Design review of a minibinder against a lipocalin-like protein

The starting design was an 88-residue minibinder that sat with its first helix across several strands and loops of the target, a lipocalin-like domain-containing protein from Crocinitomicaceae. All structures and binding outcomes described here were computed, not measured.

Target sequence: MGFIKRYQLLIPAFIVGVSMFFACTKEKTPTPVTPEPTKWEKIAGHYKVYDTTGVYLYDMDLIHSHNNATNRDSIRFENFDGEFTFTTQQEETSNAPMNIAIGVHNLLYDSNSKRWRIFGPSYLDYNNYSNDTINLRFDKTNINYYISDLTPYYACDCKQIAVKQH

Starting binder sequence: GFDVTAKVKLKGKTFIVEMTLSRDDSDPKQPIFNVDIKDISTDDPEDRWNVGALLHRNAARVYVAYLKEVEETGDEGYFELDLNKYLQ

This is the structural model for those sequences.
């Protein structure tokens, strides 16, 4: 049994063993590729909301729904501004593909039975999702007034930062 | 509601706004006044926000101002509005 025959047996076995080892331990079974989430899968979820100075304000849920009959998407805002739940139909726009419409809502009541208007329509360029974050801008106006006194009681041009939780 | 074209002044600028004005008296102690903005003649996002927000915030005042203009002039569908009066 010559020196060459001995190495011939060891070399083929070593190469096969190493190839199997690398194939089994590193790259032969790739992790299944998860499809990229859709726009609404990225946006829907649980958020912690902060003011522009970083102070925590409230938690909020964004819930997506799709109407197959109209081919329209909607977002339900649960606990918006810590008090309100409403749903807004979303519009598709090529200029702001990650835009989220808050909408106009006139019949929102707080825990003290005060009536509020929320205004944040989709034609404004503020409520965009990027990197797990939505920069929210909306007008909040108390509209409890009498016919003889039509002066609104203004609360804010509200600017908030919603951060998606995982 | 009323379909209205308004010439709107704010902070030295003038805008043309297409909107619908409406009033809901389902609760007569707390009427709901609405402005449904169809168009604002500017592409500046801050101008669109400021005009839109002031109109929505002051929907009752805007509604009454339009009706007063119709009563005084007899002309429907158009009026002029100075939003600087509502900056408080």
């Amino acid at each position: 049994m010559g020196f060459i025959k001995r190495y011939q047996l060891l070399i083929p076995a070593f190469i096969v063993g190493v190839s199997m080892f690398f194939a089994c331990t590193k790259e032969k079974t790739p992790t299944p590729v998860t499809p990229e989430p859709t726009k609404w899968e990225k946006i829907a979820g649980h958020y912690k909301v902060y003011d522009t100075t970083g102070v925590y304000l409230y938690d909020m849920d964004l819930i997506h729904s799709h109407n197959n009959a109209t081919n329209r998407d909607s977002i339900r805002f649960e606990n918006f501004d810590g008090e309100f739940t409403f749903t807004t139909q979303q519009e598709e726009t090529s200029n702001a593909p990650m835009n989220i419409a808050i909408g106009v809502h006139n019949l929102l009541y707080d825990s003290n039975s005060k009536r509020w208007r929320i205004f944040g329509p989709s034609y404004l360029d503020y409520n965009n999702y990027s990197n797990d974050t939505i920069n929210l801008r909306f007008d909040k106006t108390n509209i409890n007034y009498y016919i003889s006194d039509l002066t609104p009681y203004y609360a804010c041009d509200c600017k908030q930062i919603a951060v998606k939780q995982h | 509601g009323f379909d209205v074209t308004a010439k709107v002044k704010l902070k030295g600028k003038t805008f043309i706004v297409e909107m619908t004005l409406s009033r809901d008296d389902s609760d007569p102690k707390q009427p709901i006044f609405n402005v449904d903005i169809k168009d604002i003649s500017t592409d500046d996002p801050e101008d669109r926000w400021n005009v839109g927000a002031l109109l929505h915030r002051n929907a009752a005042r805007v509604y009454v101002a339009y009706l007063k203009e119709v009563e005084e002039t007899g002309d429907e569908g158009y009026f002029e509005l100075d939003l600087n009066k509502y900056l408080q």

Early in the helix, binder Glu46 formed a salt bridge with target Arg137, while binder Trp49, Ala53 and His56 gathered around target Phe119. Farther along, binder Arg57 paired with target Asp139, and binder Ala60, Arg61 and Val64 met the target loop carrying Leu150 and Thr151. Beside the helix, binder Gln30 and Ile32 rested against target Arg115, and binder Phe33 made a backbone hydrogen bond to target Arg117. Each trial mutated the baseline, meaning the best binder so far, and was compared with it.

Trial 1 made Pro45Leu + Ala59Tyr, and computed binding went down. Binder Pro45 had only grazed target Tyr126, as binder Ala59 had target Arg117. The variant could not be placed reliably, and such light contacts do not explain the loss. The starting design remained the baseline.

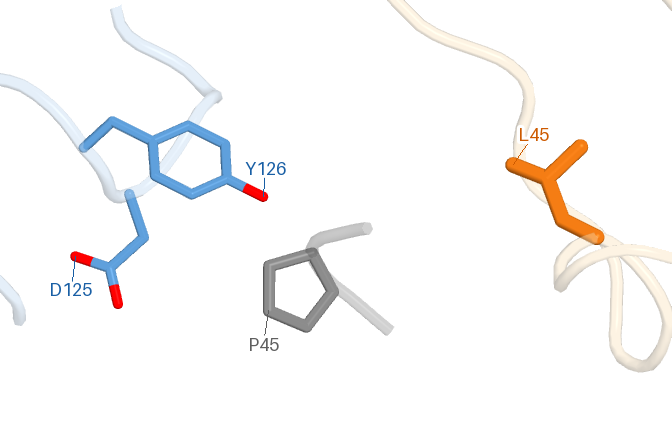
Pro45Leu, with the variant laid onto the earlier pose, showing the old side chain in gray, the new one in orange, and target Asp125 and Tyr126 in blue. The close-ups each come from a single predicted structure, whose polar contacts are dashed; the text goes by what most predictions agree on, which may be fewer bonds.

Trial 2, Ala60Ile + Val64Met, left computed binding about level. Binder Ile60 kept the alanine's contact with target Leu150 but lost target Tyr145, while binder position 64 traded target Leu150 for Ile147. The larger hydrophobic side chains seemed to rearrange the packing without improving it, and neither was kept.

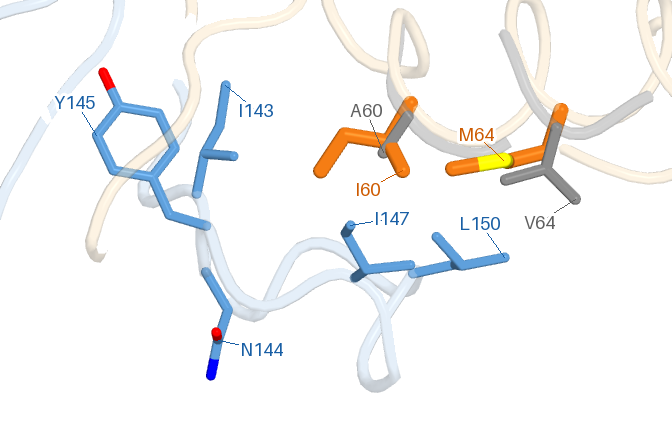
Ala60Ile + Val64Met beside target Tyr145, Ile147 and Leu150.

In trial 3, Gln30Phe + Asn34Ser was favored by the calculation. In the binder loop, Phe30 still lay against target Arg115, though without the earlier backbone hydrogen bond. On the binder's third strand, Ser34 gave up the asparagine's hydrogen bond to target Asn106. An aromatic ring can pack well on arginine, which may have outweighed these losses, but neither mutation was tested alone. Both entered the baseline.

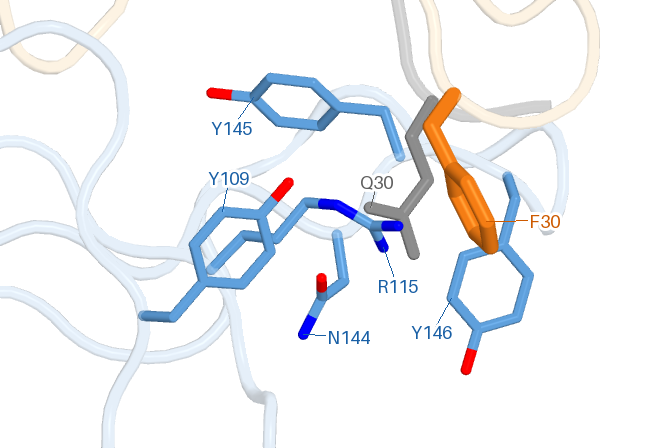
Gln30Phe with target Tyr109, Arg115 and Tyr145.

Trial 4 introduced Trp49Met + His56Tyr, and computed binding fell sharply. Binder Trp49 had covered a broad patch including target Phe119, Leu124 and Arg137 and hydrogen-bonded to target Asp157. Binder His56 had rested on target Val104 and Phe119. No dependable pose emerged. Methionine lacks both the ring and the hydrogen-bond donor of tryptophan, and tyrosine may have been too long for the histidine's place.

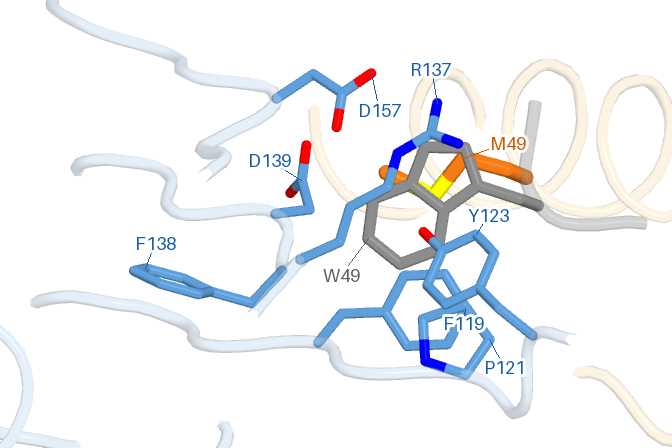
Trp49Met among target Phe119, Arg137, Asp139 and Asp157.

With Trp49Tyr + Ala53Arg in trial 5, computed binding went up by a large margin. Binder Tyr49 preserved the packing on target Phe119 and the hydrogen bond to Asp157, while also reaching target Pro121 and bonding to the backbone of Asp139. One helical turn away, binder Arg53 lay on target Phe119 and added a salt bridge to Asp139. Both side chains offer a packing surface with a polar tip, which probably suited a patch where an aromatic ring adjoins acidic groups. The pair was carried forward.

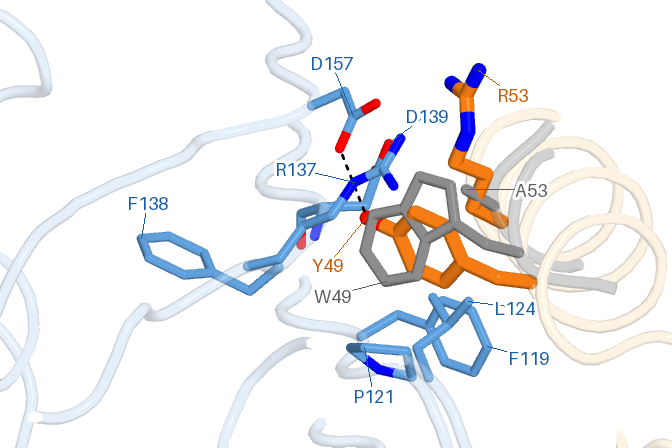
Trp49Tyr + Ala53Arg with target Phe119, Pro121, Asp139 and Asp157.

The mutations of trial 6, Thr20Ile + Gly52Met, were expected to help. Binder Met52 packed against target Phe119, which the glycine had hardly reached. Position 20, on the binder's second strand, had no lasting target contact before or after. Added packing could account for the gain, as could a steadier fold, since glycine suits helices poorly and isoleucine suits strands. This variant became the baseline.

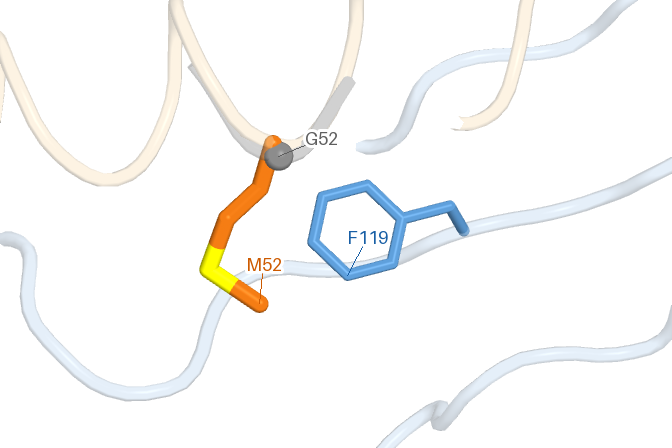
Gly52Met next to target Phe119.

Trial 7 tested Arg53Glu + Arg61His, which the calculation strongly disfavored. In the baseline, binder Arg53 formed salt bridges with target Asp139 and Asp157, and binder Arg61 hydrogen-bonded to the backbone of target Asp149. The variant's placement was uncertain, but a glutamate facing those aspartates would probably be repelled, and the shorter histidine might not reach the loop.

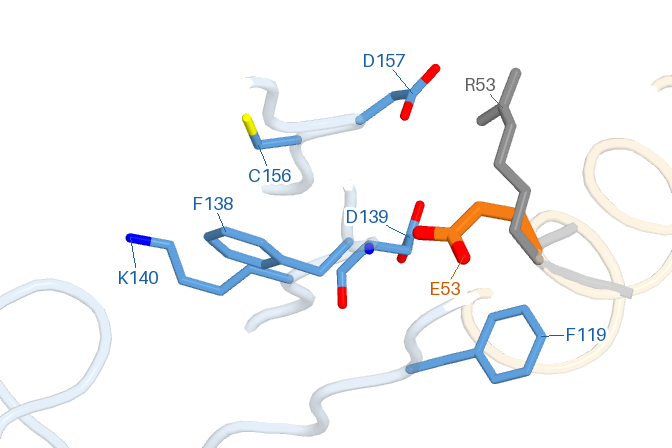
Arg53Glu, with the variant laid onto the earlier pose, near target Phe119, Asp139 and Asp157.

Arg57Leu + Gln88Phe, in trial 8, sent computed binding far down. Binder Arg57 had paired with target Asp139 and touched Thr141 and Ala155, whereas the binder's terminal Gln88 only brushed target Pro152 and Ala155. With no trustworthy pose to inspect, the likelier cause was leucine's inability to form the salt bridge.

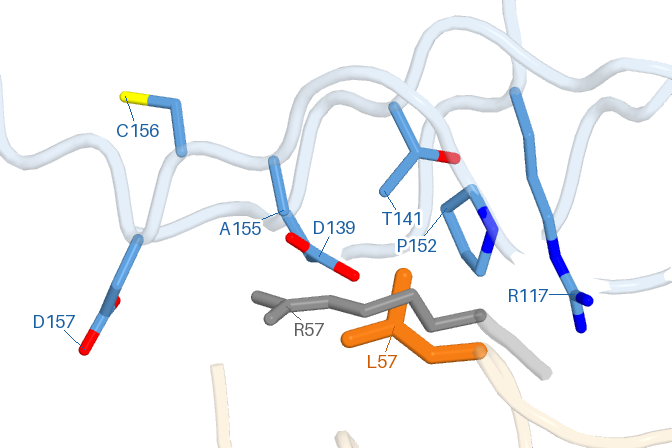
Arg57Leu with target Asp139, Thr141 and Ala155.

In trial 9, Arg48Tyr + Ala60Tyr was expected to hurt considerably. Binder position 48 made no stable target contact with either side chain. Binder Tyr60 still touched target Leu150 but no longer Tyr145, and nearby, binder Arg61 lost its bond to target Asp149 and binder Val64 came off target Leu150. This suggests that the bulky ring wedged the helix away from the loop.

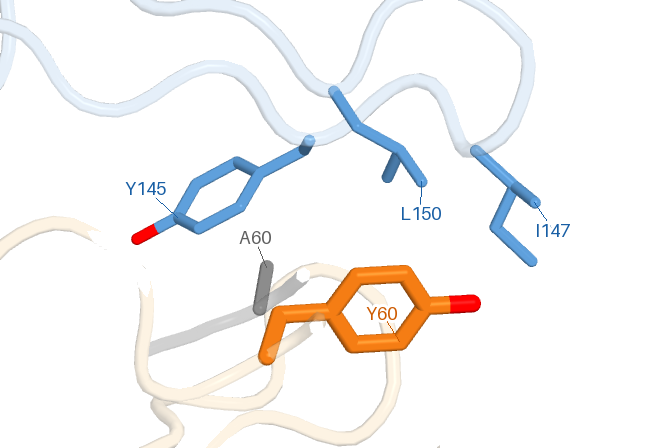
Ala60Tyr beside target Tyr145, Ile147 and Leu150.

Trial 10 combined Phe33Met + Arg61Gly and lowered computed binding. Binder Met33 retained the backbone hydrogen bond to target Arg117. Binder Gly61, however, only skimmed target Leu150, where the arginine had engaged Asp149, Leu150 and Thr151. The salt bridge from binder Arg53 to target Asp157 also disappeared. A looser hold on the loop and a more flexible helix were both plausible causes.

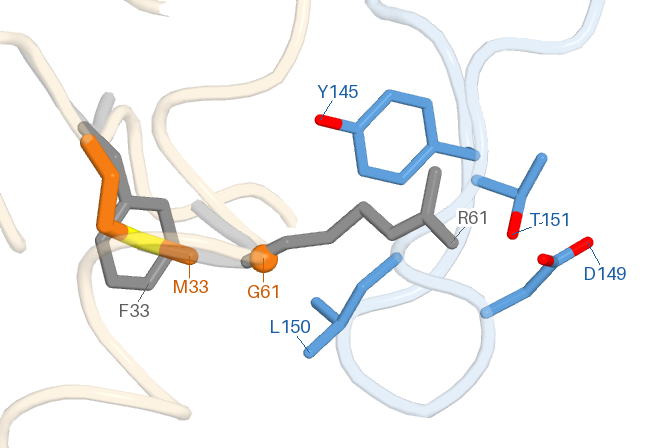
Phe33Met + Arg61Gly with target Tyr145, Asp149, Leu150 and Thr151.

Trial 11 made Ser34Tyr + Val64Ile, with little change in computed binding. Binder Tyr34 packed on target Asn106, which the serine had scarcely met, and binder Ile64 took over the valine's contact with target Leu150. The extra bulk brought no evident benefit, so the baseline from trial 6 stood.

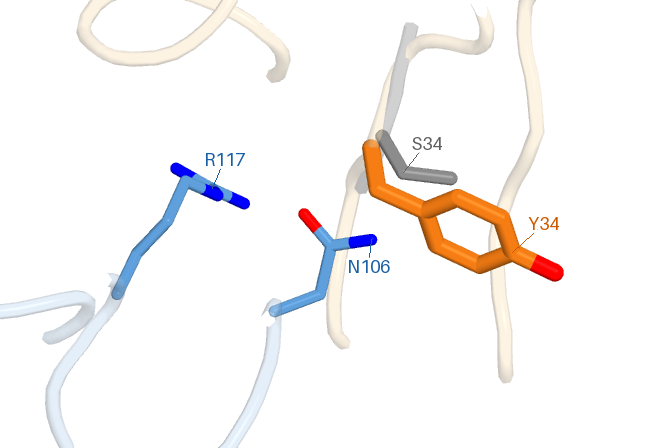
Ser34Tyr near target Asn106 and Arg117.

For Met52Ala + Asn58Tyr in trial 12, computed binding went up. Binder Ala52 still touched target Phe119, so a methyl group was enough to make that contact. Binder Tyr58 settled against target Pro152, which the asparagine had only grazed. Aromatic rings often pack well on proline, a possible source of the gain, although the two mutations were not separated. Binder Tyr49 also exchanged target Leu124 for Tyr123. Both mutations were kept.

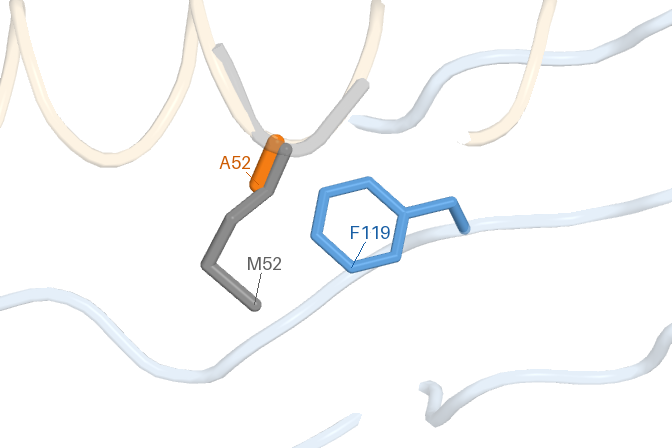
Met52Ala next to target Phe119.

Trial 13, Phe30Gln + Tyr49Trp, restored two starting residues and was heavily disfavored by the calculation. Binder Gln30 hydrogen-bonded to target Arg115 again. Binder Trp49 kept the bond to target Asp157 but lacked the tyrosine's bond to the Asp139 backbone and its packing on target Pro121 and Tyr123. Binder His56 also lost target Val104. The result agreed with trials 3 and 5, without showing which reversal cost more.

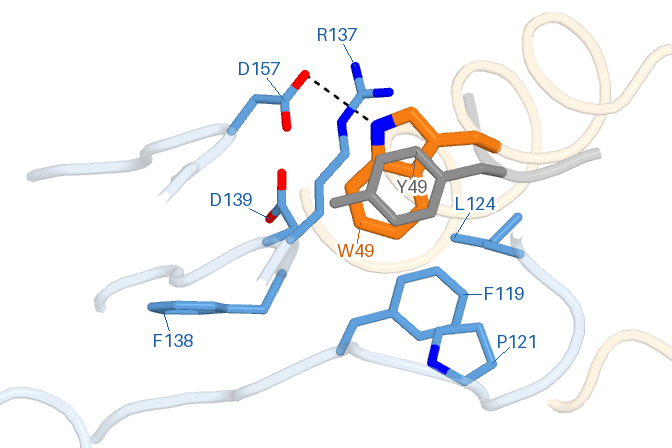
Tyr49Trp among target Phe119, Pro121, Asp139 and Asp157.

Asp27Asn + Arg53Tyr followed in trial 14, and computed binding dropped steeply. Binder Asp27, in a loop, had formed a salt bridge with target Arg115, and binder Arg53 had done so with target Asp139 and Asp157. The variant had no reliable pose. Both replacements were neutral, so lost charge pairing was a reasonable explanation.

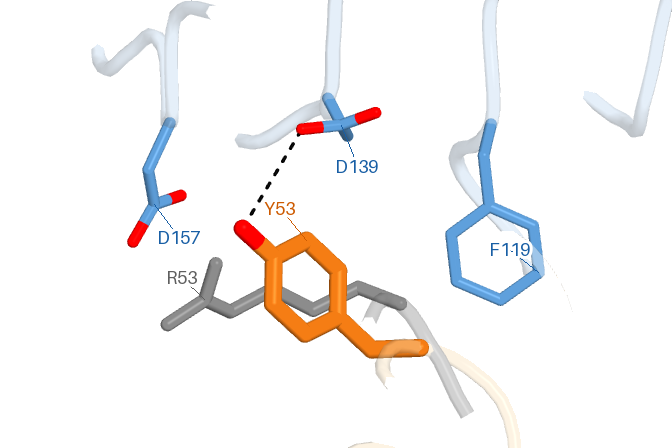
Arg53Tyr with target Phe119, Asp139 and Asp157.

Trial 15 brought Asp27Glu + Arg57Ala, a pair expected to hurt badly. Binder Glu27 kept its charge but lost the salt bridge to target Arg115, making only faint contact with Leu107 and Tyr109. Binder Ala57 touched target Thr141 and could not replace the arginine's pairing with Asp139. Binder Arg53 lost its bridge to target Asp157 as well, so the damage may have spread through the charged network.

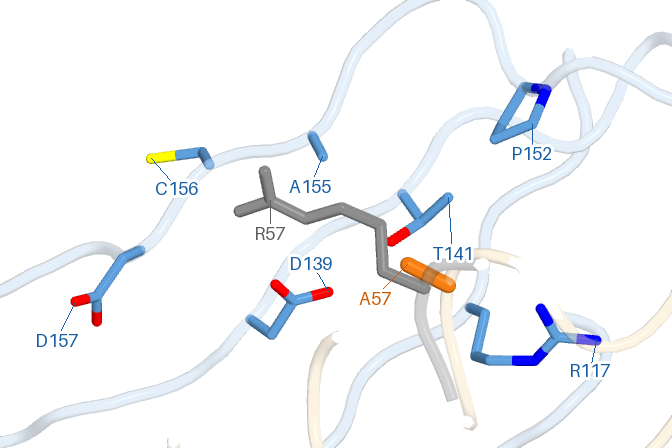
Arg57Ala near target Asp139, Thr141 and Ala155.

In trial 16, His56Trp + Tyr58Gln took computed binding down a long way. Binder Trp56 kept the histidine's contacts and added target Ile118 and Asp139, while binder Gln58 largely withdrew from target Pro152. Along the helix, binder Tyr49, Arg57 and Val64 lost packing on target Pro121, Asp139 and Leu150, respectively. The larger ring may have disturbed the seating of the helix, though losing the tyrosine could also have mattered.

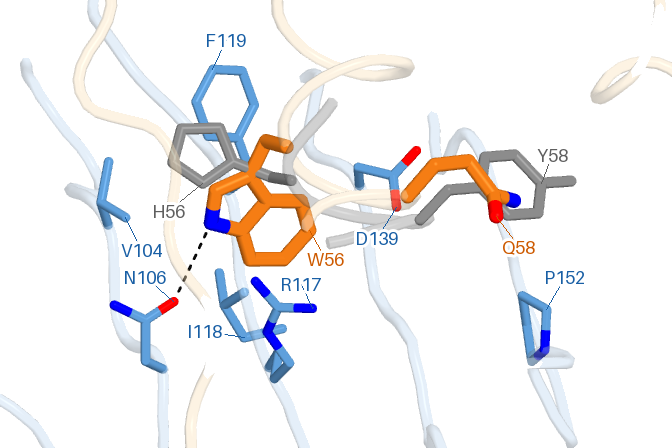
His56Trp + Tyr58Gln with target Val104, Ile118, Phe119 and Pro152.

Trial 17 tried Ser34Gln + Asn50Trp, and the calculation disfavored it by a wide margin. Binder Gln34 gained packing on target Asn106, and binder Trp50, like the asparagine, stayed at the fringe of target Arg137 and Asp157. These contacts explain little. The harm may have been indirect, because the neighboring binder Tyr49 lost its hydrogen bond to the backbone of target Asp139.

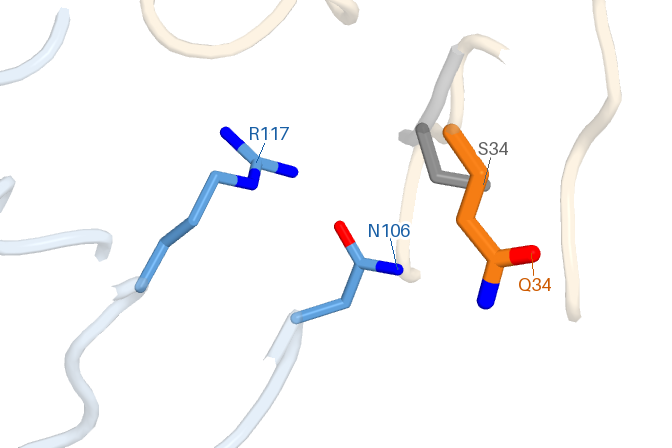
Ser34Gln beside target Asn106 and Arg117.

With Arg57Trp + Arg61Thr in trial 18, computed binding went down greatly. In the baseline, binder Arg57 paired with target Asp139, while binder Arg61 paired with target Asp149 and hydrogen-bonded to Thr151. The variant could not be positioned with confidence. Removing positive charge opposite both aspartates probably contributed, in keeping with the other replacements at these positions.

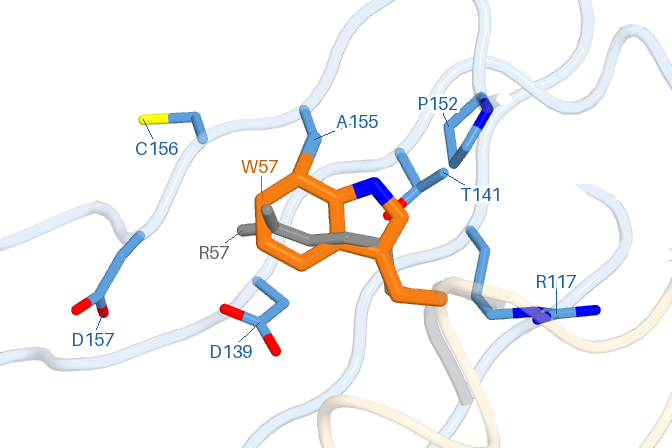
Arg57Trp with target Asp139, Thr141, Pro152 and Ala155.

The best design overall came from trial 12 and carried Thr20Ile + Gln30Phe + Asn34Ser + Trp49Tyr + Gly52Ala + Ala53Arg + Asn58Tyr. Its computed binding was far above that of the starting design, and its interface was predicted with confidence.

Final binder sequence: GFDVTAKVKLKGKTFIVEMILSRDDSDPKFPIFSVDIKDISTDDPEDRYNVARLLHRYAARVYVAYLKEVEETGDEGYFELDLNKYLQ

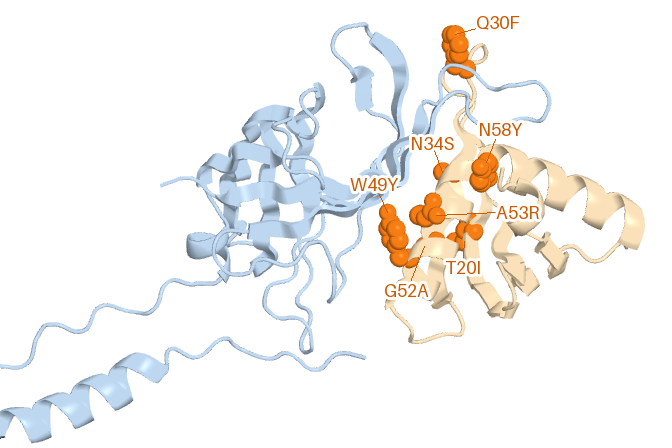
The whole final complex, with the target in pale blue, the binder in pale orange and the side chains that differ from the start as orange spheres.

Against this target, the predictions favored a helix that packed around target Phe119 and offered arginines to the target's aspartates. Binder Arg53 served target Asp139 and Asp157, binder Arg57 served Asp139, and binder Arg61 served Asp149. At binder position 49 they favored tyrosine, with a ring for packing and a hydroxyl for hydrogen bonding, over tryptophan or methionine. The preferred helix also had alanine at 52 and histidine at 56 against target Phe119, tyrosine at 58 against target Pro152, and aliphatic side chains at 60 and 64 along the target's Leu150 loop. Beside it, binder Asp27 and Phe30 gave target Arg115 an acid and an aromatic face, and binder position 33 held a backbone hydrogen bond to target Arg117.

The predictions argued against replacing any of those arginines or binder Asp27, and against larger rings at binder positions 50, 56 and 60. Extra bulk at binder positions 34 and 64 showed no computed benefit. Because every mutation was tested with a partner, these preferences remain inferences, best supported at binder positions 49, 53, 57 and 61, where several trials agreed.